Side-chain replacements in a minibinder for a DUF192 protein

The target is a DUF192 domain-containing protein from Rhodobacterales: MQPLWIRMSGPIMRRLTAGARATAVCMMSVAAVVAAESASAQSGPDACQPDQVTLRGPWGQTQFTVEIADTVEERSAGLMHRPHMARGAGMLFVYEMPQRASFWMKNTLIPLDMLFVDATGTVRHIHHRAIPGDLTPIPGGDNVFAVLEINGGLAARYGISVGTELRHKVFSKTGAIWPC

The starting design is a 75-residue minibinder: DNSYEPDEEDFKEIVKLAQQGKYVEALKLFLEKLAEAGWIDPPPNVEEEDAEAAKKALEKIFKQNPKLYEKLKNQ

Predicted starting complex, target first:
């Protein structure tokens, strides 16, 4: 029995390169006016873009660009066979209802941190640096509504801890602690 | 809350299967017992092509239960 790959041929696996460096000079006066307006306005994108999850806690705040895995097939495939993932990228696994969850690293080529999230968007358990290819089950506990997978080691680097709050539209039907 | 304490009789059979080189069968039995105890969903598919990864997973499982493994491997 072979795992079934689901190719995400969706619109964006765009490389997010740091913006065009060479264009800055002539636009600096216009950018200065926009920067003054932006300084008075809230910086950053809309709080609940479908491909963005924001995390907050006593450690600070950060954001990941995520693929959503919200079908049985997508959750089963996960990040299998990916040889790398950008530092700011991740996958948000979403269940239809809170449930007991476990994960494994079958066919996964990169180390991952797994953040197990309840229906409010609160992290209840973190598994750090899951080992590529490891078939040992990783229990996530009860009442798991979502799981955020990111590159292994980032949770420790950012100080992301249990009690961290996620913001994403998927939590709005389930009593989000951090609404959009 | 996330702790699982293996039943000695179940663990004995898992160790026996692993000693016989039946790594896929041993891991499937372990996962089945976790599911029966309510720790995971229905057992994931462990396929015959997974045998080397199953061996490594069992080694990790045995290291997580070292006193029980040492007792049972010498029987």
């Amino acid at each position: 029995m072979q795992p079934l790959w689901i190719r995400m041929s969706g619109p964006i696996m765009r490389r997010l390169t740091a913006g065009a460096r060479a264009t800055a000079v002539c636009m600096m006066s216009v950018a200065a006016v926009v920067a003054a307006e932006s300084a008075s306005a809230q910086s950053g994108p809309d709080a609940c873009q479908p491909d963005q999850v924001t995390l907050r806690g006593p450690w600070g705040q950060t954001q990941f660009t995520v693929e959503i895995a919200d079908t049985v097939e997508e959750r089963s495939a996960g990040l299998m066979h990916r040889p790398h993932m950008a530092r700011g990228a991740g996958m948000l696994f979403v269940y239809e209802m809170p449930q007991r969850a476990s994960f494994w690293m079958k066919n996964t080529l990169i180390p991952l941190d797994m953040l197990f999230v309840d229906a409010t968007g609160t992290v209840r358990h973190i598994h750090h640096r899951a080992i590529p290819g490891d078939l040992t089950p990783i229990p996530g506990g009860d009442n798991v509504f979502a799981v955020l997978e990111i590159n292994g080691g980032l949770a420790a680097r950012y100080g992301i801890s249990v009690g961290t709050e996620l913001r994403h539209k998927v939590f709005s039907k389930t009593g989000a602690i951090w609404p959009c | 809350d996330n702790s699982y304490e293996p039943d000695e009789e179940d663990f004995k059979e898992i160790v026996k299967l692993a000693q016989q080189g039946k790594y896929v069968e041993a891991l499937k039995l372990f996962l089945e017992k976790l599911a029966e105890a309510g720790w995971i969903d229905p057992p994931p598919n462990v396929e015959e092509e997974d045998a080397e990864a199953a061996k490594k997973a069992l080694e990790k499982i045995f290291k997580q239960n070292p006193k029980l493994y040492e007792k049972l491997k010498n029987q």

The site consists mostly of strands and loops. One stretch of the target offers Arg100, Ser102, Trp104 and Lys106, and a nearby loop offers Asp134, Leu135, Thr136 and Pro137. The binder's second and third helices rest on that loop, while the loop connecting them runs along the first stretch. All complexes described here are computed models, and the outcomes are predictions drawn from them, not measurements. Each candidate is made from and compared with the reference, the best design so far, which at first is the starting design.

What happens when the binder receives Asn2Gln and Glu47Tyr? The pair is predicted to destabilize the complex greatly. Both are loop positions at the fringe of the interface: Asn2 grazes the target's His125 and Pro139 to Gly141, and Glu47 grazes its Lys106. The candidate cannot be placed reliably on the target, and such light contacts do not explain why.

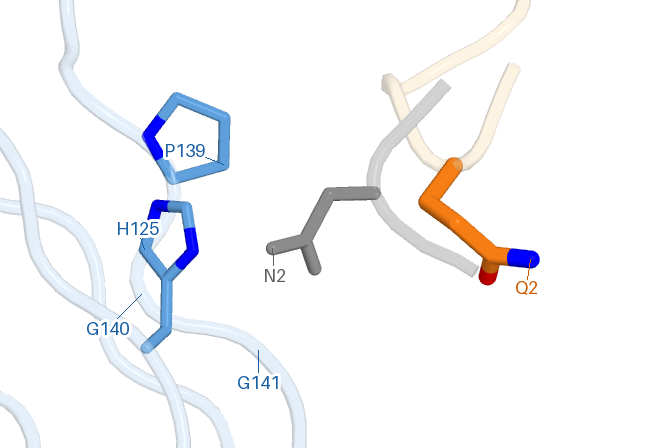
Asn2Gln is shown with the old side chain gray, the new one orange, and target His125, Pro139, Gly140 and Gly141 blue. In every panel, a dashed line is a polar contact in that particular model; the text follows the consensus of the predictions, so the two can differ.

How do Ile40Asp and Ala57Val fare together? They are strongly disfavored by the calculation. In the reference, Ile40 in the connecting loop lies against target Ser102, and Ala57 in the third helix sits on target Leu135 and Thr136. No dependable binding geometry emerges. Either a charge at a packed position or extra bulk on the helix could be responsible.

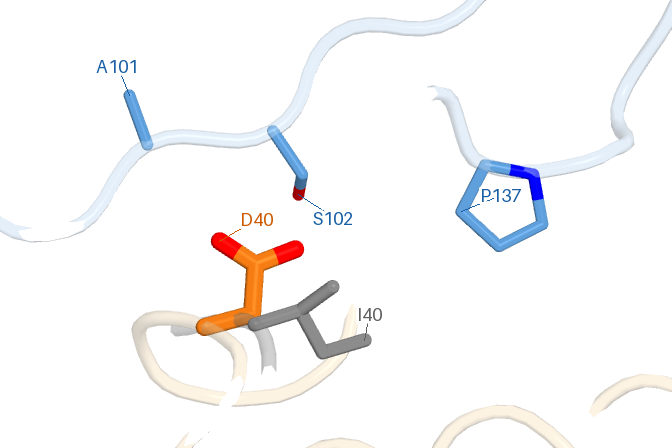
Ile40Asp is laid onto the reference pose near target Ala101, Ser102 and Pro137.

What does Ala57Gln do? This candidate is predicted to bind far more weakly, and its placement is uncertain. Alanine presents only a methyl group to target Leu135 and Thr136, so the long, polar glutamine probably lacks room.

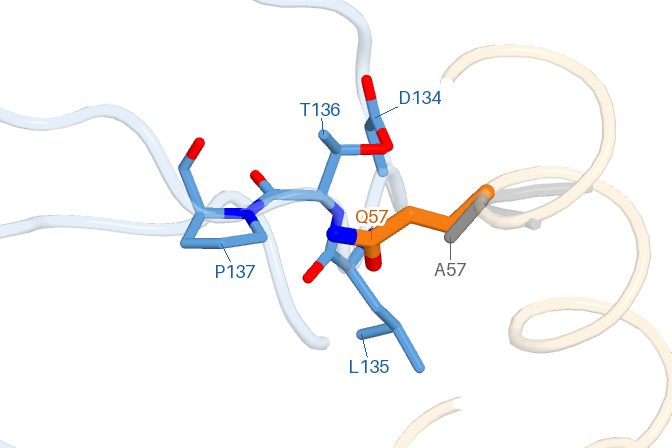
Ala57Gln is laid onto the reference pose beside target Asp134, Leu135, Thr136 and Pro137.

And Ala57Val by itself? It too is predicted to destabilize the complex severely, leaving no clear pose. Valine is nonpolar like alanine, which suggests that size limits what fits against target Leu135 and Thr136. This replacement is enough to account for a large loss in the earlier pair, so the effect of Ile40Asp remains unknown.

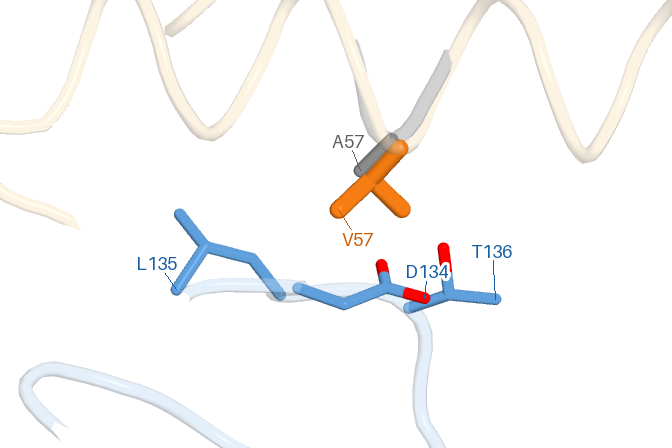
Ala57Val is laid onto the reference pose beside target Asp134, Leu135 and Thr136.

What follows from Asp50His with Lys60His? The calculation heavily disfavors them. The binder's loop residue Asp50 forms a salt bridge with target Lys106 and touches Leu135, while Lys60 in the third helix pairs with target Asp134 and leans on Thr136. Histidine is mostly neutral and would probably sustain neither salt bridge, but the candidate has no trustworthy pose in which to check.

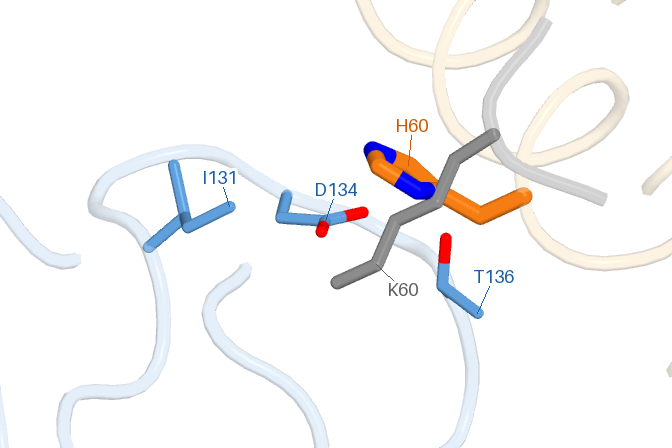
Lys60His is shown with target Ile131, Asp134 and Thr136.

How does the complex respond to Asn2Asp and Pro44Glu? Predicted binding is much weaker, with no settled orientation. Asn2 is peripheral, but Pro44 in the connecting loop rests on target Trp104. Glutamate would exchange a rigid ring, well suited to an aromatic surface, for a flexible, charged chain. That is a plausible cause, though neither replacement is tested alone.

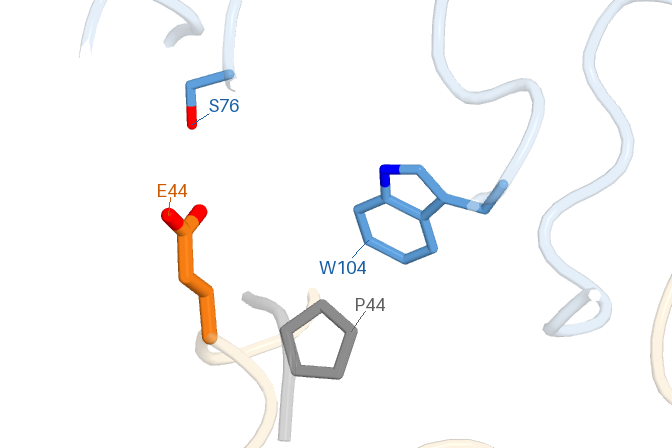
Pro44Glu is laid onto the reference pose near target Ser76 and Trp104.

What is the effect of Val46Trp? It is disfavored by the calculation, though less severely than the preceding candidates. Val46 is another loop residue lying against target Trp104. Two tryptophans can stack, but no reliable arrangement appears here, perhaps because the space suits a compact side chain.

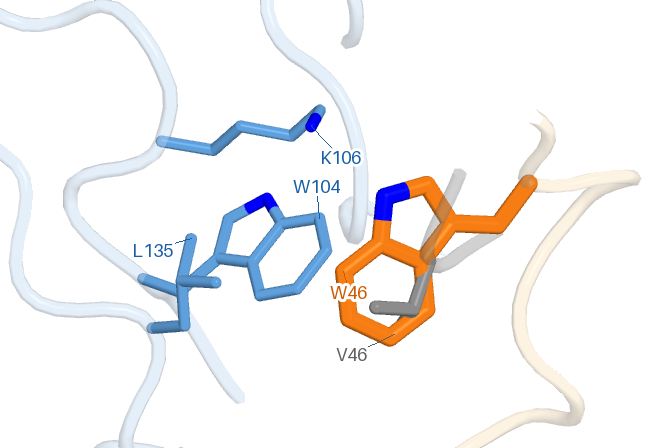
Val46Trp is shown with target Trp104, Lys106 and Leu135.

What about Asn45Tyr combined with Lys60Leu? The candidate is predicted to bind much more weakly and cannot be positioned with confidence. Loop residue Asn45 has a backbone hydrogen bond to target Lys106, which a bulky ring might disturb by reshaping the loop. Leucine at 60 can offer no polar partner to target Asp134 or Thr136. The two effects cannot be separated.

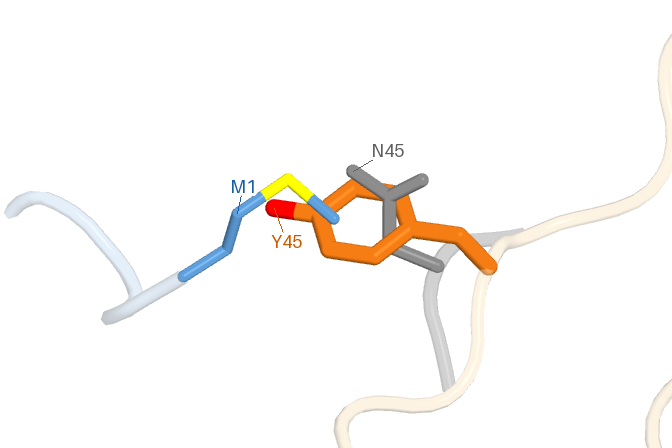
Asn45Tyr is laid onto the reference pose, with target Met1 drawn.

What does Lys60Asn do? It is predicted to stabilize the complex greatly, and this candidate becomes the reference. Asn60 gives up the salt bridge to target Asp134 but stays against Thr136 and now forms a hydrogen bond with it. Elsewhere, binder Ile40 loses its packing against target Ser102. The salt bridge is evidently dispensable in the model, and a short amide may match the threonine hydroxyl better than a long, flexible lysine does. Histidine and leucine may have lacked this fit, or their companion replacements may have caused those losses.

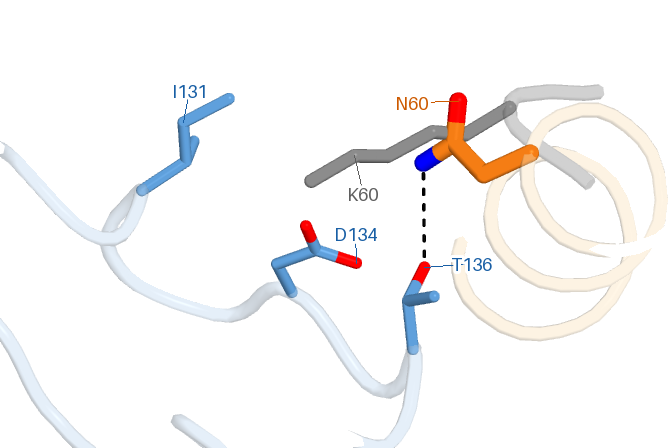
Lys60Asn is shown with target Ile131, Asp134 and Thr136.

How does Leu27Pro fare? The calculation strongly disfavors it and finds no convincing pose. Leu27 in the second helix makes a nonpolar contact with target Leu135. Proline has less reach and lacks the backbone hydrogen that a helix uses for bonding, so it probably harms both the contact and the helix.

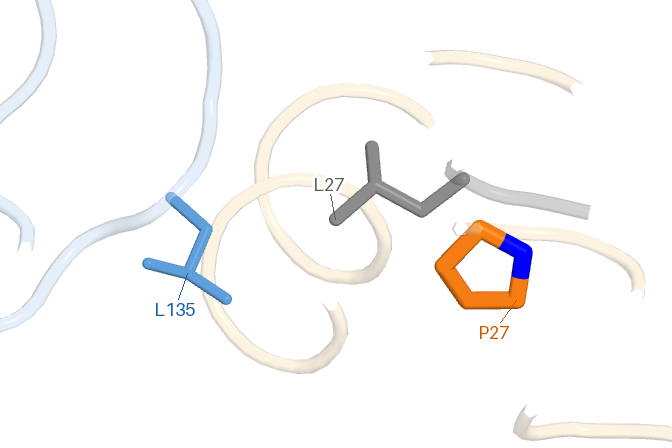
Leu27Pro is laid onto the reference pose beside target Leu135.

What comes of Asn45Gln with Asp50Lys? A large destabilization is predicted, and the binder's placement becomes unclear. Both original loop residues engage target Lys106, Asn45 through a backbone hydrogen bond and Asp50 through a salt bridge. Lysine at 50 would turn attraction into repulsion, a likely explanation, although Gln45 may contribute.

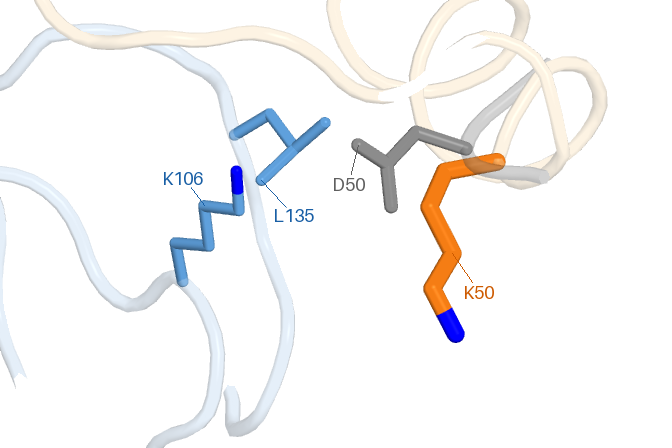
Asp50Lys is laid onto the reference pose near target Lys106 and Leu135.

Where do Gly38Trp and Ala57Thr lead? This candidate is predicted to bind far more weakly, without a well-defined pose. Gly38, just past the second helix, only brushes target Arg100, but the turn there may need glycine's flexibility. Threonine is branched like valine and may likewise crowd target Leu135 and Thr136. Either could underlie the loss.

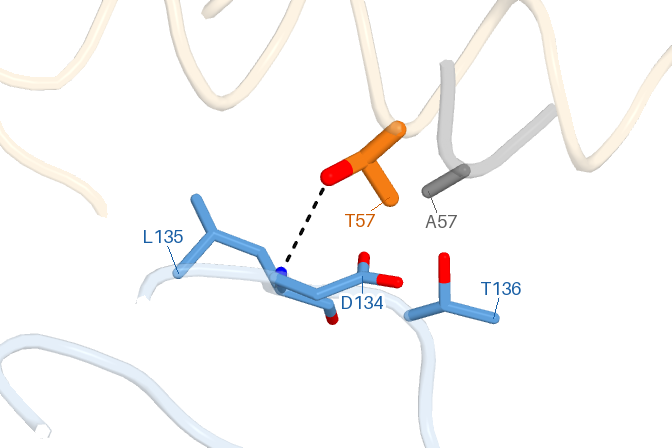
Ala57Thr is shown with target Asp134, Leu135 and Thr136.

What happens with Leu31Phe? It is sharply disfavored by the calculation. From the second helix, phenylalanine contacts target Trp104 and Pro137 just as leucine does, but binder Val46 no longer rests on Trp104. The larger ring seems to keep its own contacts at a neighbor's expense.

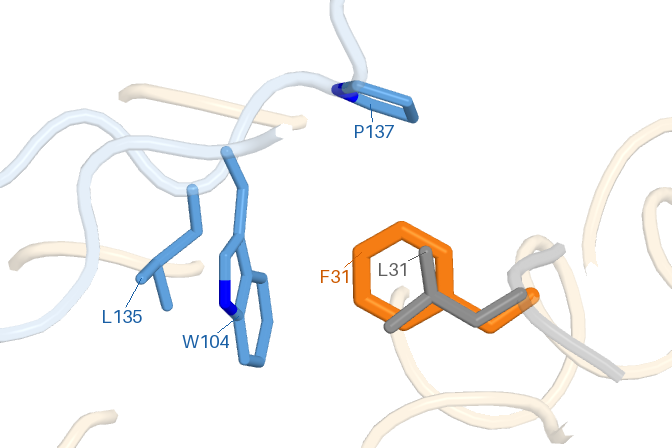
Leu31Phe is shown with target Trp104, Leu135 and Pro137.

How do Leu27Phe and Ile61His affect the complex? They are predicted to destabilize it greatly. Phe27 still meets target Leu135, while His61 in the third helix loses isoleucine's light touch on target Thr136 and Pro137. The binder shifts: its backbone hydrogen bond to target Arg100 passes from Ala37 to Gly38, and its Trp39 comes away from target Pro139 and Gly141. That lost packing may explain the result, whichever replacement causes the shift.

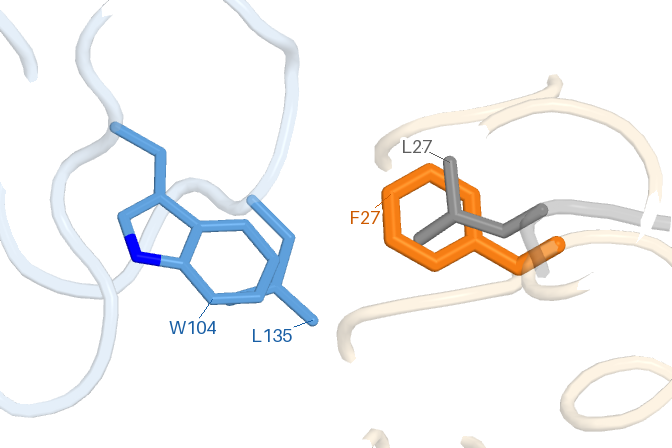
Leu27Phe is shown with target Trp104 and Leu135.

What about Ala53Leu with Ile61Ala? Much weaker binding is predicted, and no pose is dependable. Both lie in the third helix, where Ala53 sits directly on target Leu135 and Ile61 skims Thr136 and Pro137. Leucine may push the helix away from the target, while shortening Ile61 may leave a gap in the binder's own packing.

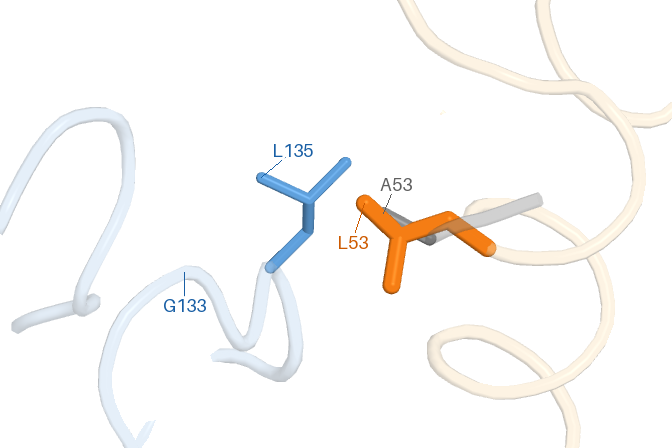
Ala53Leu is shown with target Gly133 and Leu135.

What do Ala35Lys and Asp41Ile bring? The pair is favored by the calculation, and both join Asn60 in the new reference. Position 35 in the second helix has no persistent target contact before or after, and loop position 41 only grazes target Ser102 with either side chain. Binder Pro43, however, now settles against target Ser76. The benefit may come indirectly from an adjusted loop, and neither replacement can be credited alone.

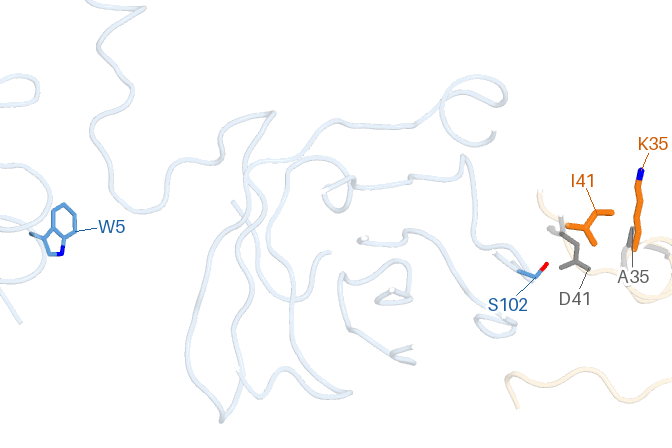
Asp41Ile and Ala35Lys are shown with target Trp5 and Ser102.

How do Phe30Tyr and Ile41His fare? This candidate is predicted to bind more tightly and becomes the reference. Tyr30 in the second helix keeps phenylalanine's contact with target Pro137. Where Ile41 hardly reached the target, His41 forms hydrogen bonds to the backbone and side chain of Ser102 and nestles against Ser102, Trp104 and Pro137. A flat ring with polar nitrogens suits this mixed surface, making histidine the likelier contributor, although it is not tested apart from Tyr30.

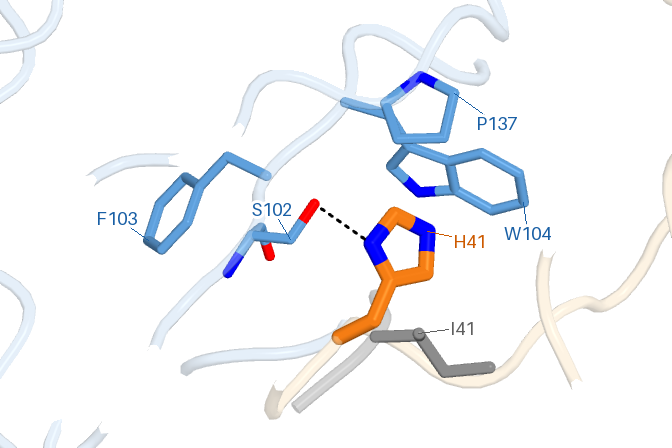
Ile41His is shown with target Ser102, Phe103, Trp104 and Pro137.

That candidate is the best overall and is predicted to bind far more tightly than the starting design, from which it differs by Phe30Tyr, Ala35Lys, Asp41His and Lys60Asn. Its sequence is: DNSYEPDEEDFKEIVKLAQQGKYVEALKLYLEKLKEAGWIHPPPNVEEEDAEAAKKALENIFKQNPKLYEKLKNQ

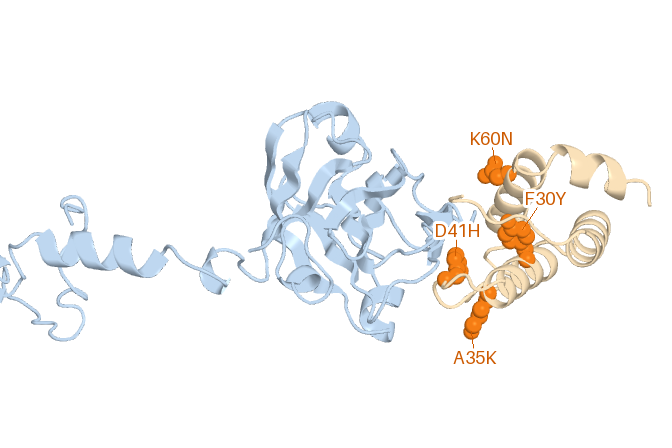
The final complex shows the target in pale blue and the binder in pale orange, with side chains that differ from the start as orange spheres.

For this target, the predictions favor a binder that fits closely around the Leu135 to Pro137 loop. On the binder, that means leucines at 27, 31 and 34, an aromatic ring at 30, and alanines at 53 and 57. Asparagine at 60, bonded to target Thr136, gives the clearest gain from a single replacement. In the connecting loop, the favored design has Trp39 against target Pro139 and Gly141, the Ile40 backbone paired with target Arg100 and Ser102, and His41 bonded to Ser102. Compact Pro42 and Val46 cover target Trp104, Pro43 meets target Ser76, and Asn45 and acidic Asp50 hold target Lys106.

The predictions argue directly against larger side chains at binder positions 31, 46 and 57 and against proline at 27. Less certainly, because the evidence comes from paired replacements, they also discourage enlarging Ala53, replacing Pro44 or Asn45, and removing the negative charge at 50.